Researcher: The target is a MORN repeat protein from Echinicola, possibly a single domain of it: MKHFLAFILLVCCYHQLSAQEVCWCDFTVLSENGRYKAKVEADDAENGKANHRSDWKIRVFEQTNGQETLLWEAPYRYAGKPMGALSNDGQYFTYVENWFYQDQSFIQIYKNGQLIPFPITGKSLGIPRRKLKKGERHYYWLAETGNPYTFKEDAAGNAYLFIRSIDGQEYPIHLEYGTFIAAS

The starting design is a 67-residue minibinder: GEKEPVTIEYSVRNKDGEIEEREITVPATDQEAEELYDPIDALEAQNEDGISNEEAEKDILKKADSL

In silico complex, binder last:
């Protein structure tokens, strides 16, 4: 039964759009240190059903001794893909789109409930399409093994988002000021 | 960048209305190879229209030979 439901969701996402892997599902992301939890939920879901027009919210909690304390919340621009990364201080939540766009931003960054402007496109990353996985309607740029992006900290405690591309390159992004500095 | 053999796979709709998988291999730098992807993506977008696009493919092959 569980496998049948998962299969139906995958088939529905595939047939709904040219964009694969769309699922309007609630989801949860833990920080790497396990101390913070992000929940993405549709507050106006009727009978457990949600879609792209639902009132999607993100809520970030600190977890201490079995208790959850709300740190921040915000309206969430959900791409229908239940994935993301949460920093080890709970301040940053990011979503990185696997579909590579030359002229559109594909990274969303929330800092303490505020959506940070991040006008980074495929052109600004400079990744040639020959190094990407070519699909029928999209190029895919994220690593296929392990977690394609995670937060790390430098020696001074600044948060970095490390994104691993499918060709094995790493792109550290310094998020302290909400700016992107491409590694090359 | 140094030029290296670059192989790009793509699909085209032939005169019989069937989708064929094809490829080109060209000595190119990453920048030069990147110049081929917009026209190839445009050609492949035409495959959804059901129209043979082998004439548009000729322009891509000519551009590849000019690298």
């Amino acid at each position: 039964m569980k496998h049948f439901l998962a299969f139906i969701l995958l088939v529905c996402c595939y047939h709904q759009l040219s964009a694969q892997e769309v699922c309007w599902c609630d989801f949860t992301v833990l920080s790497e240190n396990g101390r913070y939890k992000a929940k993405v939920e549709a507050d106006d879901a009727e009978n457990g059903k949600a879609n792209h027009r639902s009132d999607w919210k993100i809520r970030v909690f600190e977890q201490t001794n079995g208790q959850e304390t709300l740190l921040w919340e915000a309206p969430y621009r959900y791409a229908g893909k239940p994935m993301g990364a949460l920093s080890n201080d709970g301040q940053y939540f990011t979503y990185v789109e696997n579909w590579f766009y030359q002229d559109q931003s594909f990274i969303q960054i929330y800092k303490n409930g505020q959506l940070i402007p991040f006008p980074i496109t495929g052109k600004s990353l400079g990744i040639p399409r020959r190094k990407l996985k070519k699909g029928e309607r999209h190029y895919y740029w994220l690593a296929e093994t392990g977690n394609p992006y995670t937060f790390k900290e430098d020696a001074a405690g600044n948060a970095y988002l490390f994104i691993r591309s499918i060709d094995g390159q790493e792109y550290p992004i310094h998020l302290e000021y909400g700016t992107f500095i491409a590694a090359s | 960048g140094e030029k290296e053999p670059v192989t790009i796979e793509y699909s085209v709709r032939n005169k019989d209305g069937e989708i064929e998988e094809r490829e080109i291999t060209v000595p190119a730098t990453d920048q030069e190879a990147e110049e081929l992807y917009d026209p190839i993506d445009a050609l492949e977008a035409q495959n959804e229209d059901g129209i043979s696009n082998e004439e548009a493919e000729k322009d891509i092959l000519k551009k590849a030979d000019s690298l």

How does it sit on the target?

Modeller: Every structure and binding outcome here is a computer prediction, not a measurement. The binder lays its first helix along a positively charged stretch of the target, whose contact residues are all numbered above 100. The binder's E34, D38 and D41 form salt bridges with the target's R129, while D30 pairs with R130, E44 with K134 and E48 with R137. Amid these acids, Y37 rests against R129, R130 and Y139. D41 also hydrogen-bonds to Y139, D30 and E34 touch P128, and V6, on the binder's first strand, leans on R130.

Researcher: With that as the baseline, which way does Y37→I shift affinity?

Modeller: Downward; predicted affinity drops sharply. The tyrosine lies against two target arginines and Y139, and with isoleucine the binder has no reliable placement. A flat aromatic ring probably suits those neighbours better than a short, branched side chain.

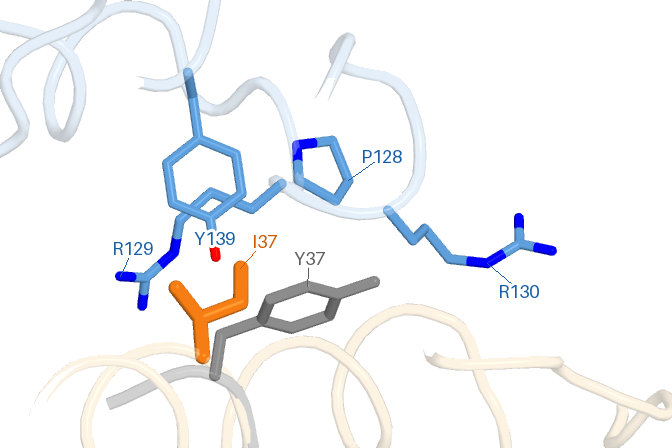
Y37→I overlaid on the baseline pose, with the old side chain gray, the new one orange, and target residues P128, R129, R130 and Y139 blue. Throughout, dashed lines are the polar contacts of just the one model drawn; some don't hold up in repeat predictions, and the text doesn't count them.

Researcher: Does S11→Y + P27→E strengthen the hold on the target?

Modeller: Yes, it strengthens predicted binding, and this mutant becomes the baseline. S11, on the first strand, makes no lasting contact, whereas tyrosine reaches the target's G135 and E136. Position 27, on the second strand, stays out of the interface, and D30 loses its contact with P128. The added ring is a plausible source of the gain, though the two mutations are not separated.

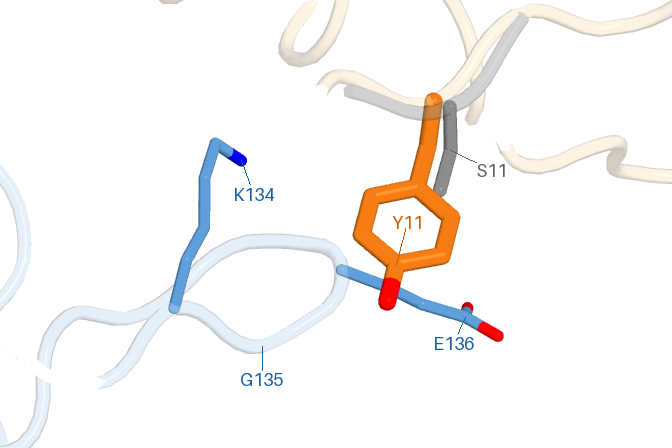
S11→Y near the target's K134, G135 and E136, with the previous binder overlaid on the new pose.

Researcher: In short, what is the expected effect of Y37→K + D38→H?

Modeller: It is expected to diminish binding greatly, with no dependable pose left to inspect. Lysine replaces the ring with a positive charge beside the target's R129 and R130, and histidine removes an acid that pairs with R129. Either could be responsible.

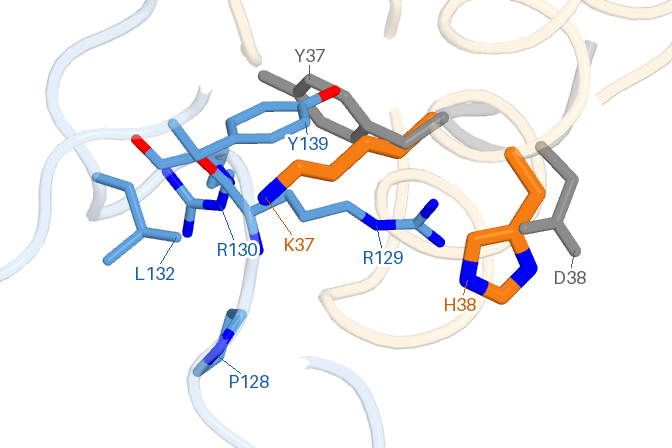
Y37→K + D38→H overlaid on the baseline pose, beside the target's R129, R130 and Y139.

Researcher: If the baseline acquires D41→L, where does binding move?

Modeller: Far downward, most likely. D41 links two target residues, through a salt bridge to R129 and a hydrogen bond to Y139. Leucine is similar in shape but can make neither interaction, which may be why the mutant has no convincing docked position.

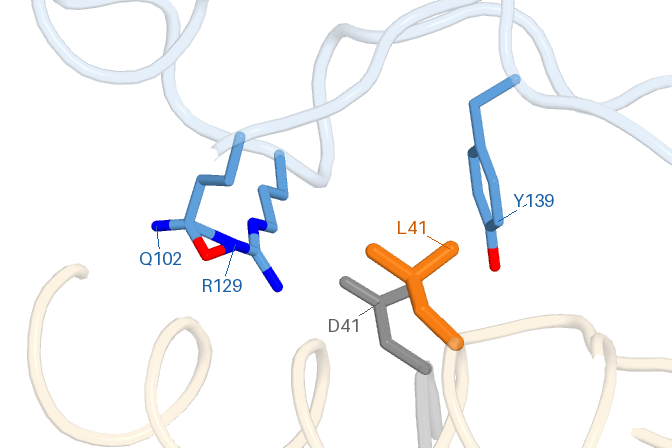
D41→L with the target's Q102, R129 and Y139.

Researcher: How does E48→S affect recognition of the target?

Modeller: Predicted recognition looks essentially the same, and the baseline stays. The glutamate lies against the target's R137 and forms a salt bridge with it, while serine only grazes it. This pair, at the end of the helix's contact surface, seems to contribute little, perhaps because water competes for exposed charges.

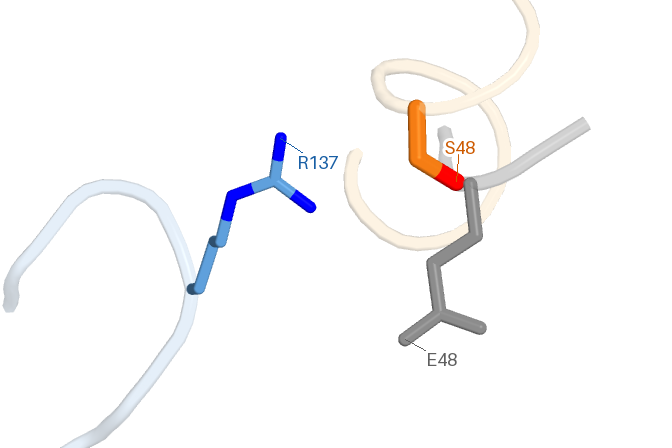
E48→S beside the target's R137.

Researcher: Predict the direction in which Y37→Q shifts affinity.

Modeller: Downward; affinity likely falls a long way. Glutamine can form hydrogen bonds but lacks the broad face that tyrosine presents to R129, R130 and Y139, and the binder's placement becomes uncertain. Polarity alone seems no substitute for the ring.

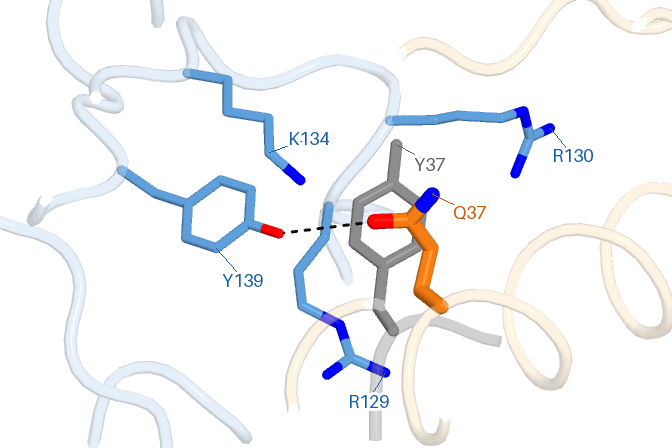
Y37→Q among the target's R129, R130, K134 and Y139.

Researcher: Does Y37→I + E44→Q tighten the binder's grip?

Modeller: No, predicted binding gets weaker. I37 still touches R129 and R130 but misses Y139. Q44 trades the salt bridge to K134 for hydrogen bonds to that lysine and the backbone of G135 and E136. D41 picks up a bridge to K134, and E48 no longer lies against R137. The drop is smaller than with Y37→I alone, but the baseline differs too, so Q44 cannot be credited with softening it.

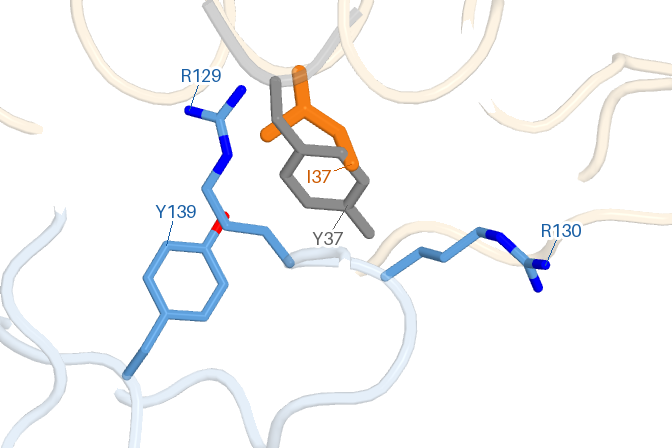
Y37→I with the target's R129, R130 and Y139.

Researcher: What effect should I expect from A45→P + E48→D?

Modeller: Expect it to diminish binding. A45 has no regular contact, P45 just brushes the target's E136, and D48 loses hold of R137, which the binder's Q46 now touches. Two other salt bridges in the baseline disappear, E4 to R130 and E44 to K134. Since position 48 tolerates serine, I suspect the proline, which lacks the backbone hydrogen a helix needs, but it is not tested alone.

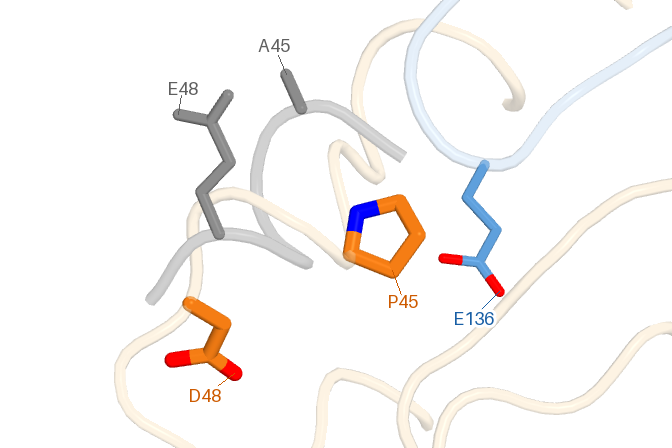
A45→P + E48→D near the target's E136, with the baseline binder overlaid on the mutant's pose.

Researcher: Suppose the baseline takes on E4→K + Y11→I. Which way does binding go?

Modeller: Steeply downward, most likely, and no trustworthy pose emerges. Both mutations are on the first strand. Lysine puts a like charge where E4 pairs with the target's R130, and isoleucine removes the ring lying over G135 and E136. Their shares of the loss are unknown.

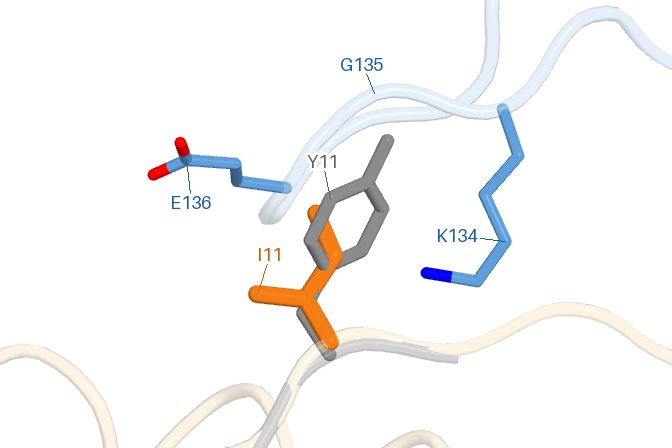
Y11→I overlaid on the baseline pose, near the target's K134, G135 and E136.

Researcher: How well does the binder recognise the target with A33→Y + D41→I?

Modeller: Recognition suffers badly in the prediction, leaving the pose unresolved. A33 only skims the target's R130, and tyrosine may be too bulky there. Isoleucine, like leucine, cannot reproduce D41's polar links to R129 and Y139, which might be enough to explain the loss.

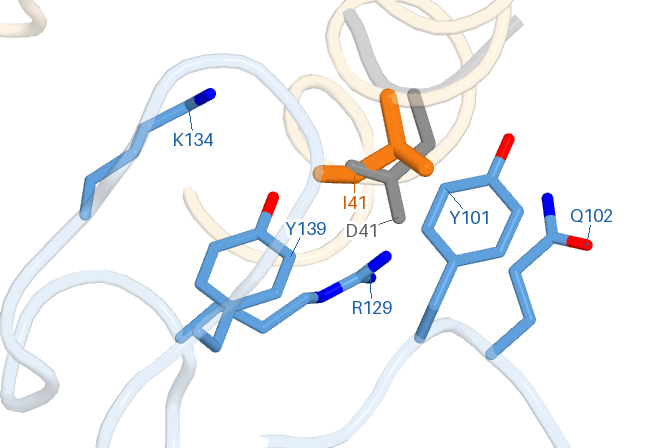
D41→I overlaid on the baseline pose, with target residues including R129, K134 and Y139.

Researcher: In which direction does P39→L move affinity?

Modeller: Upward; affinity likely rises, and this becomes the baseline. The contacts do not explain it: neither residue engages the target, and as the binder repositions, E4 loses its bridge to R130 and E48 stops resting against R137. Position 39 does lie within the binding helix, between D38 and D41, so replacing proline with helix-friendly leucine may steady the backbone that carries them.

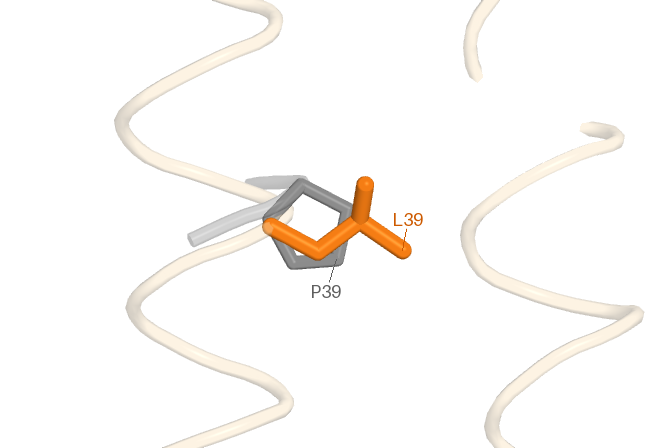
P39→L with the previous binder overlaid on the new pose and no target residue close enough to draw.

Researcher: Does R22→V + A33→P make the binder hold on more firmly?

Modeller: No, predicted binding gets much weaker, and the complex has no credible arrangement. R22, on the second strand, is not part of the interface, and A33 has only a glancing contact with R130. A proline just before E34 could distort the binding helix, although losing R22 might also affect the fold.

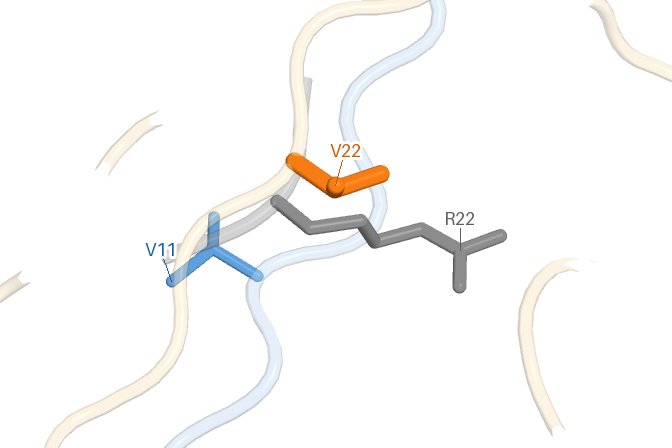
R22→V overlaid on the baseline pose, with the target's V11.

Researcher: Briefly, what should E9→I + E34→D do to binding?

Modeller: It is expected to enhance binding, and it becomes the baseline. On the first strand, E9 hardly reaches the target's K134, while isoleucine settles against it, plausibly along the lysine's nonpolar stem. D34 keeps the salt bridge and backbone hydrogen bonds to R129, and its shorter side chain nestles against R129 instead of P128. The binder moves, E4 regains R130, D30 regains P128, and Y37 exchanges R130 for K134. The gain belongs to the pair.

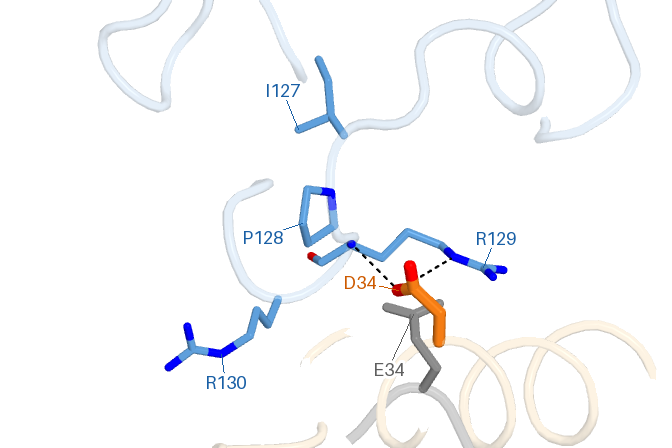
E34→D with the target's I127, P128, R129 and R130.

Researcher: If V6→E + I9→Y joins the baseline, which way does binding move?

Modeller: Far downward, most likely. E6 keeps valine's contact with the target's R130 and adds a salt bridge, but Y9 scarcely meets K134. Y37 slips from K134 back to R130, D34 sits less snugly against R129, and a backbone hydrogen bond with R137 passes from E44 to D49. The binder's R13 also comes near R137, where the like charges may repel. The extra salt bridge apparently cannot pay for this rearrangement.

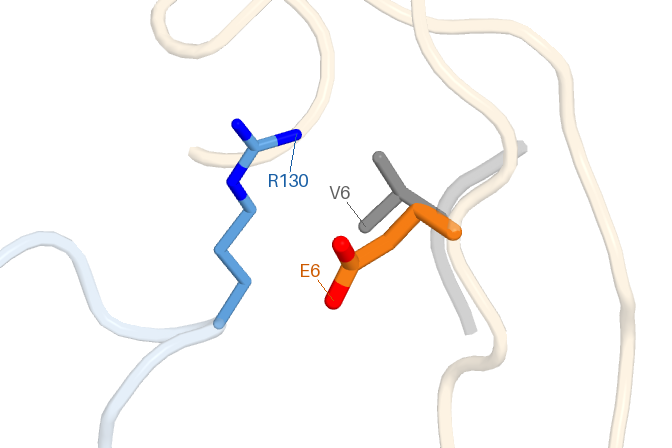
V6→E beside the target's R130.

Researcher: What does D38→Q do to recognition?

Modeller: Predicted recognition suffers greatly. Neutral glutamine gives up the salt bridge and keeps only faint contact with the target's R129. The binder changes position, D34 loses its backbone hydrogen bonds with R129, and D30 leaves P128. Y37 gains R130 and D49 bonds to R137, but R13 again approaches that arginine. This single mutation suggests that D38's charge helps hold the whole helix in register.

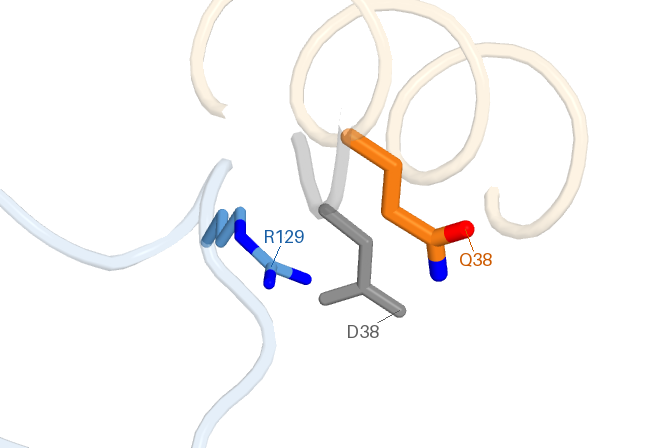
D38→Q beside the target's R129.

Researcher: Predict which way A42→L + K62→E shifts affinity.

Modeller: Neither direction; affinity is likely about unchanged, so the baseline stays. Position 42, in the first helix, and position 62, in the second, are clear of the target before and after. Y37 gains contact with R130 and I9 loses K134, with no apparent net effect.

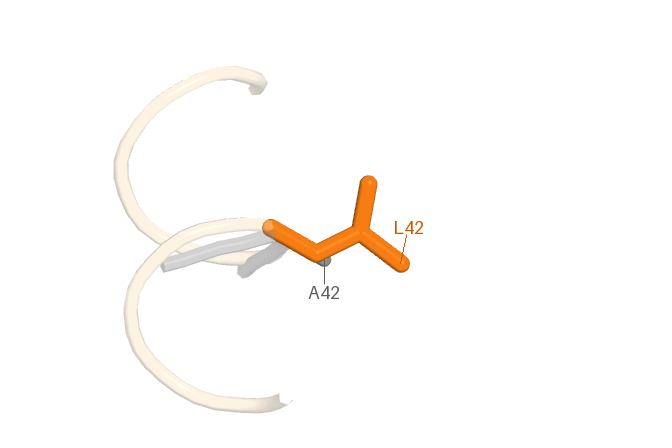
A42→L, with no target residue near enough to draw.

Researcher: Does E44→L + E48→N strengthen binding?

Modeller: No, predicted binding weakens severely, with no well-defined pose. E44 bridges to the target's K134, lies against R137 and hydrogen-bonds to its backbone, while E48 pairs with R137's charge. The mutant removes both acids from this end of the helix. The earlier tolerance of serine at 48 points toward E44 as the larger loss, though that is an inference.

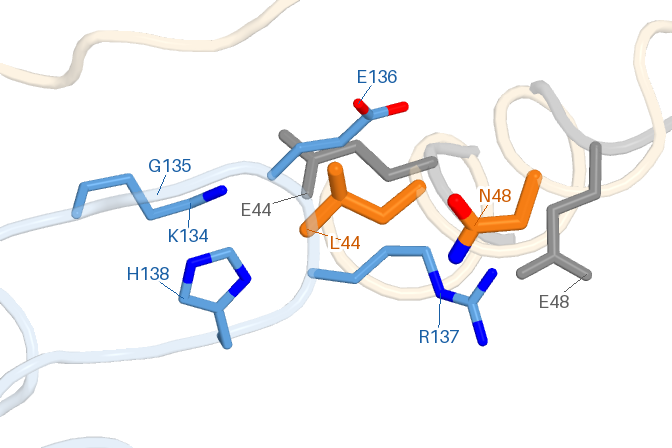
E44→L + E48→N overlaid on the baseline pose, along target residues K134 to H138.

Researcher: And the expected effect of D34→I?

Modeller: It is expected to diminish binding drastically; the binder no longer docks reliably. D34 engages both the charged tip and the backbone of the target's R129. Glutamate does that too, but isoleucine's side chain offers neither charge nor hydrogen bonds, so the position appears to need an acid.

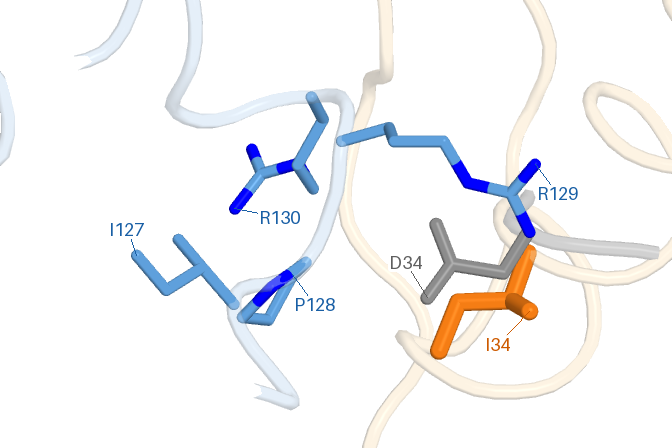
D34→I overlaid on the baseline pose, with the target's I127, P128, R129 and R130.

Researcher: Which design is best overall?

Modeller: The one carrying E9→I + S11→Y + P27→E + E34→D + P39→L. It is predicted to bind far better than the start, with a confidently modelled interface: GEKEPVTIIYYVRNKDGEIEEREITVEATDQEADELYDLIDALEAQNEDGISNEEAEKDILKKADSL

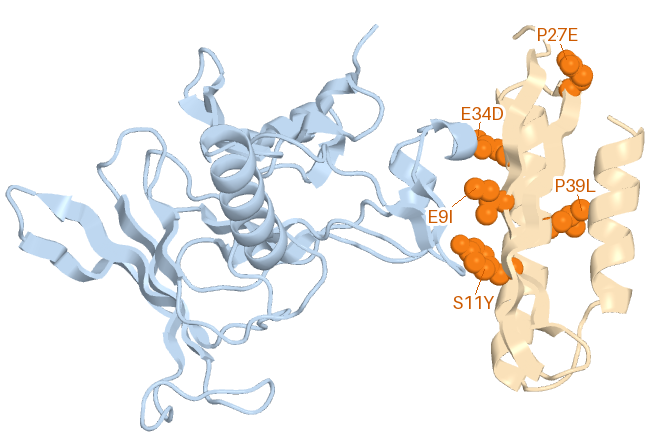
The whole final complex, with the target pale blue, the binder pale orange and side chains that differ from the start shown as orange spheres.

Researcher: So what does this target want from a binder?

Modeller: The predictions favor a helix that surrounds the target's R129 with acids at binder positions 34, 38 and 41, the last also hydrogen-bonding to Y139. Among them they favor tyrosine at 37, lying against R129, K134 and Y139. E4 and D30 pair with R130 on one side, and E44 holds K134 and R137 on the other. E48's charge looks more dispensable.

Alongside the helix, the preferred strand offers compact hydrophobic residues, V6 against R130 and I9 against K134, and a tyrosine at 11 over G135 and E136. The evidence for these comes from paired mutations, so it is less certain.

The predictions argue against neutral replacements for the acids around R129, against losing the ring at 37, and probably against positive charges facing the target's arginines or prolines within the binding helix. They also suggest that a new salt bridge is worth little if the central contacts loosen as it forms.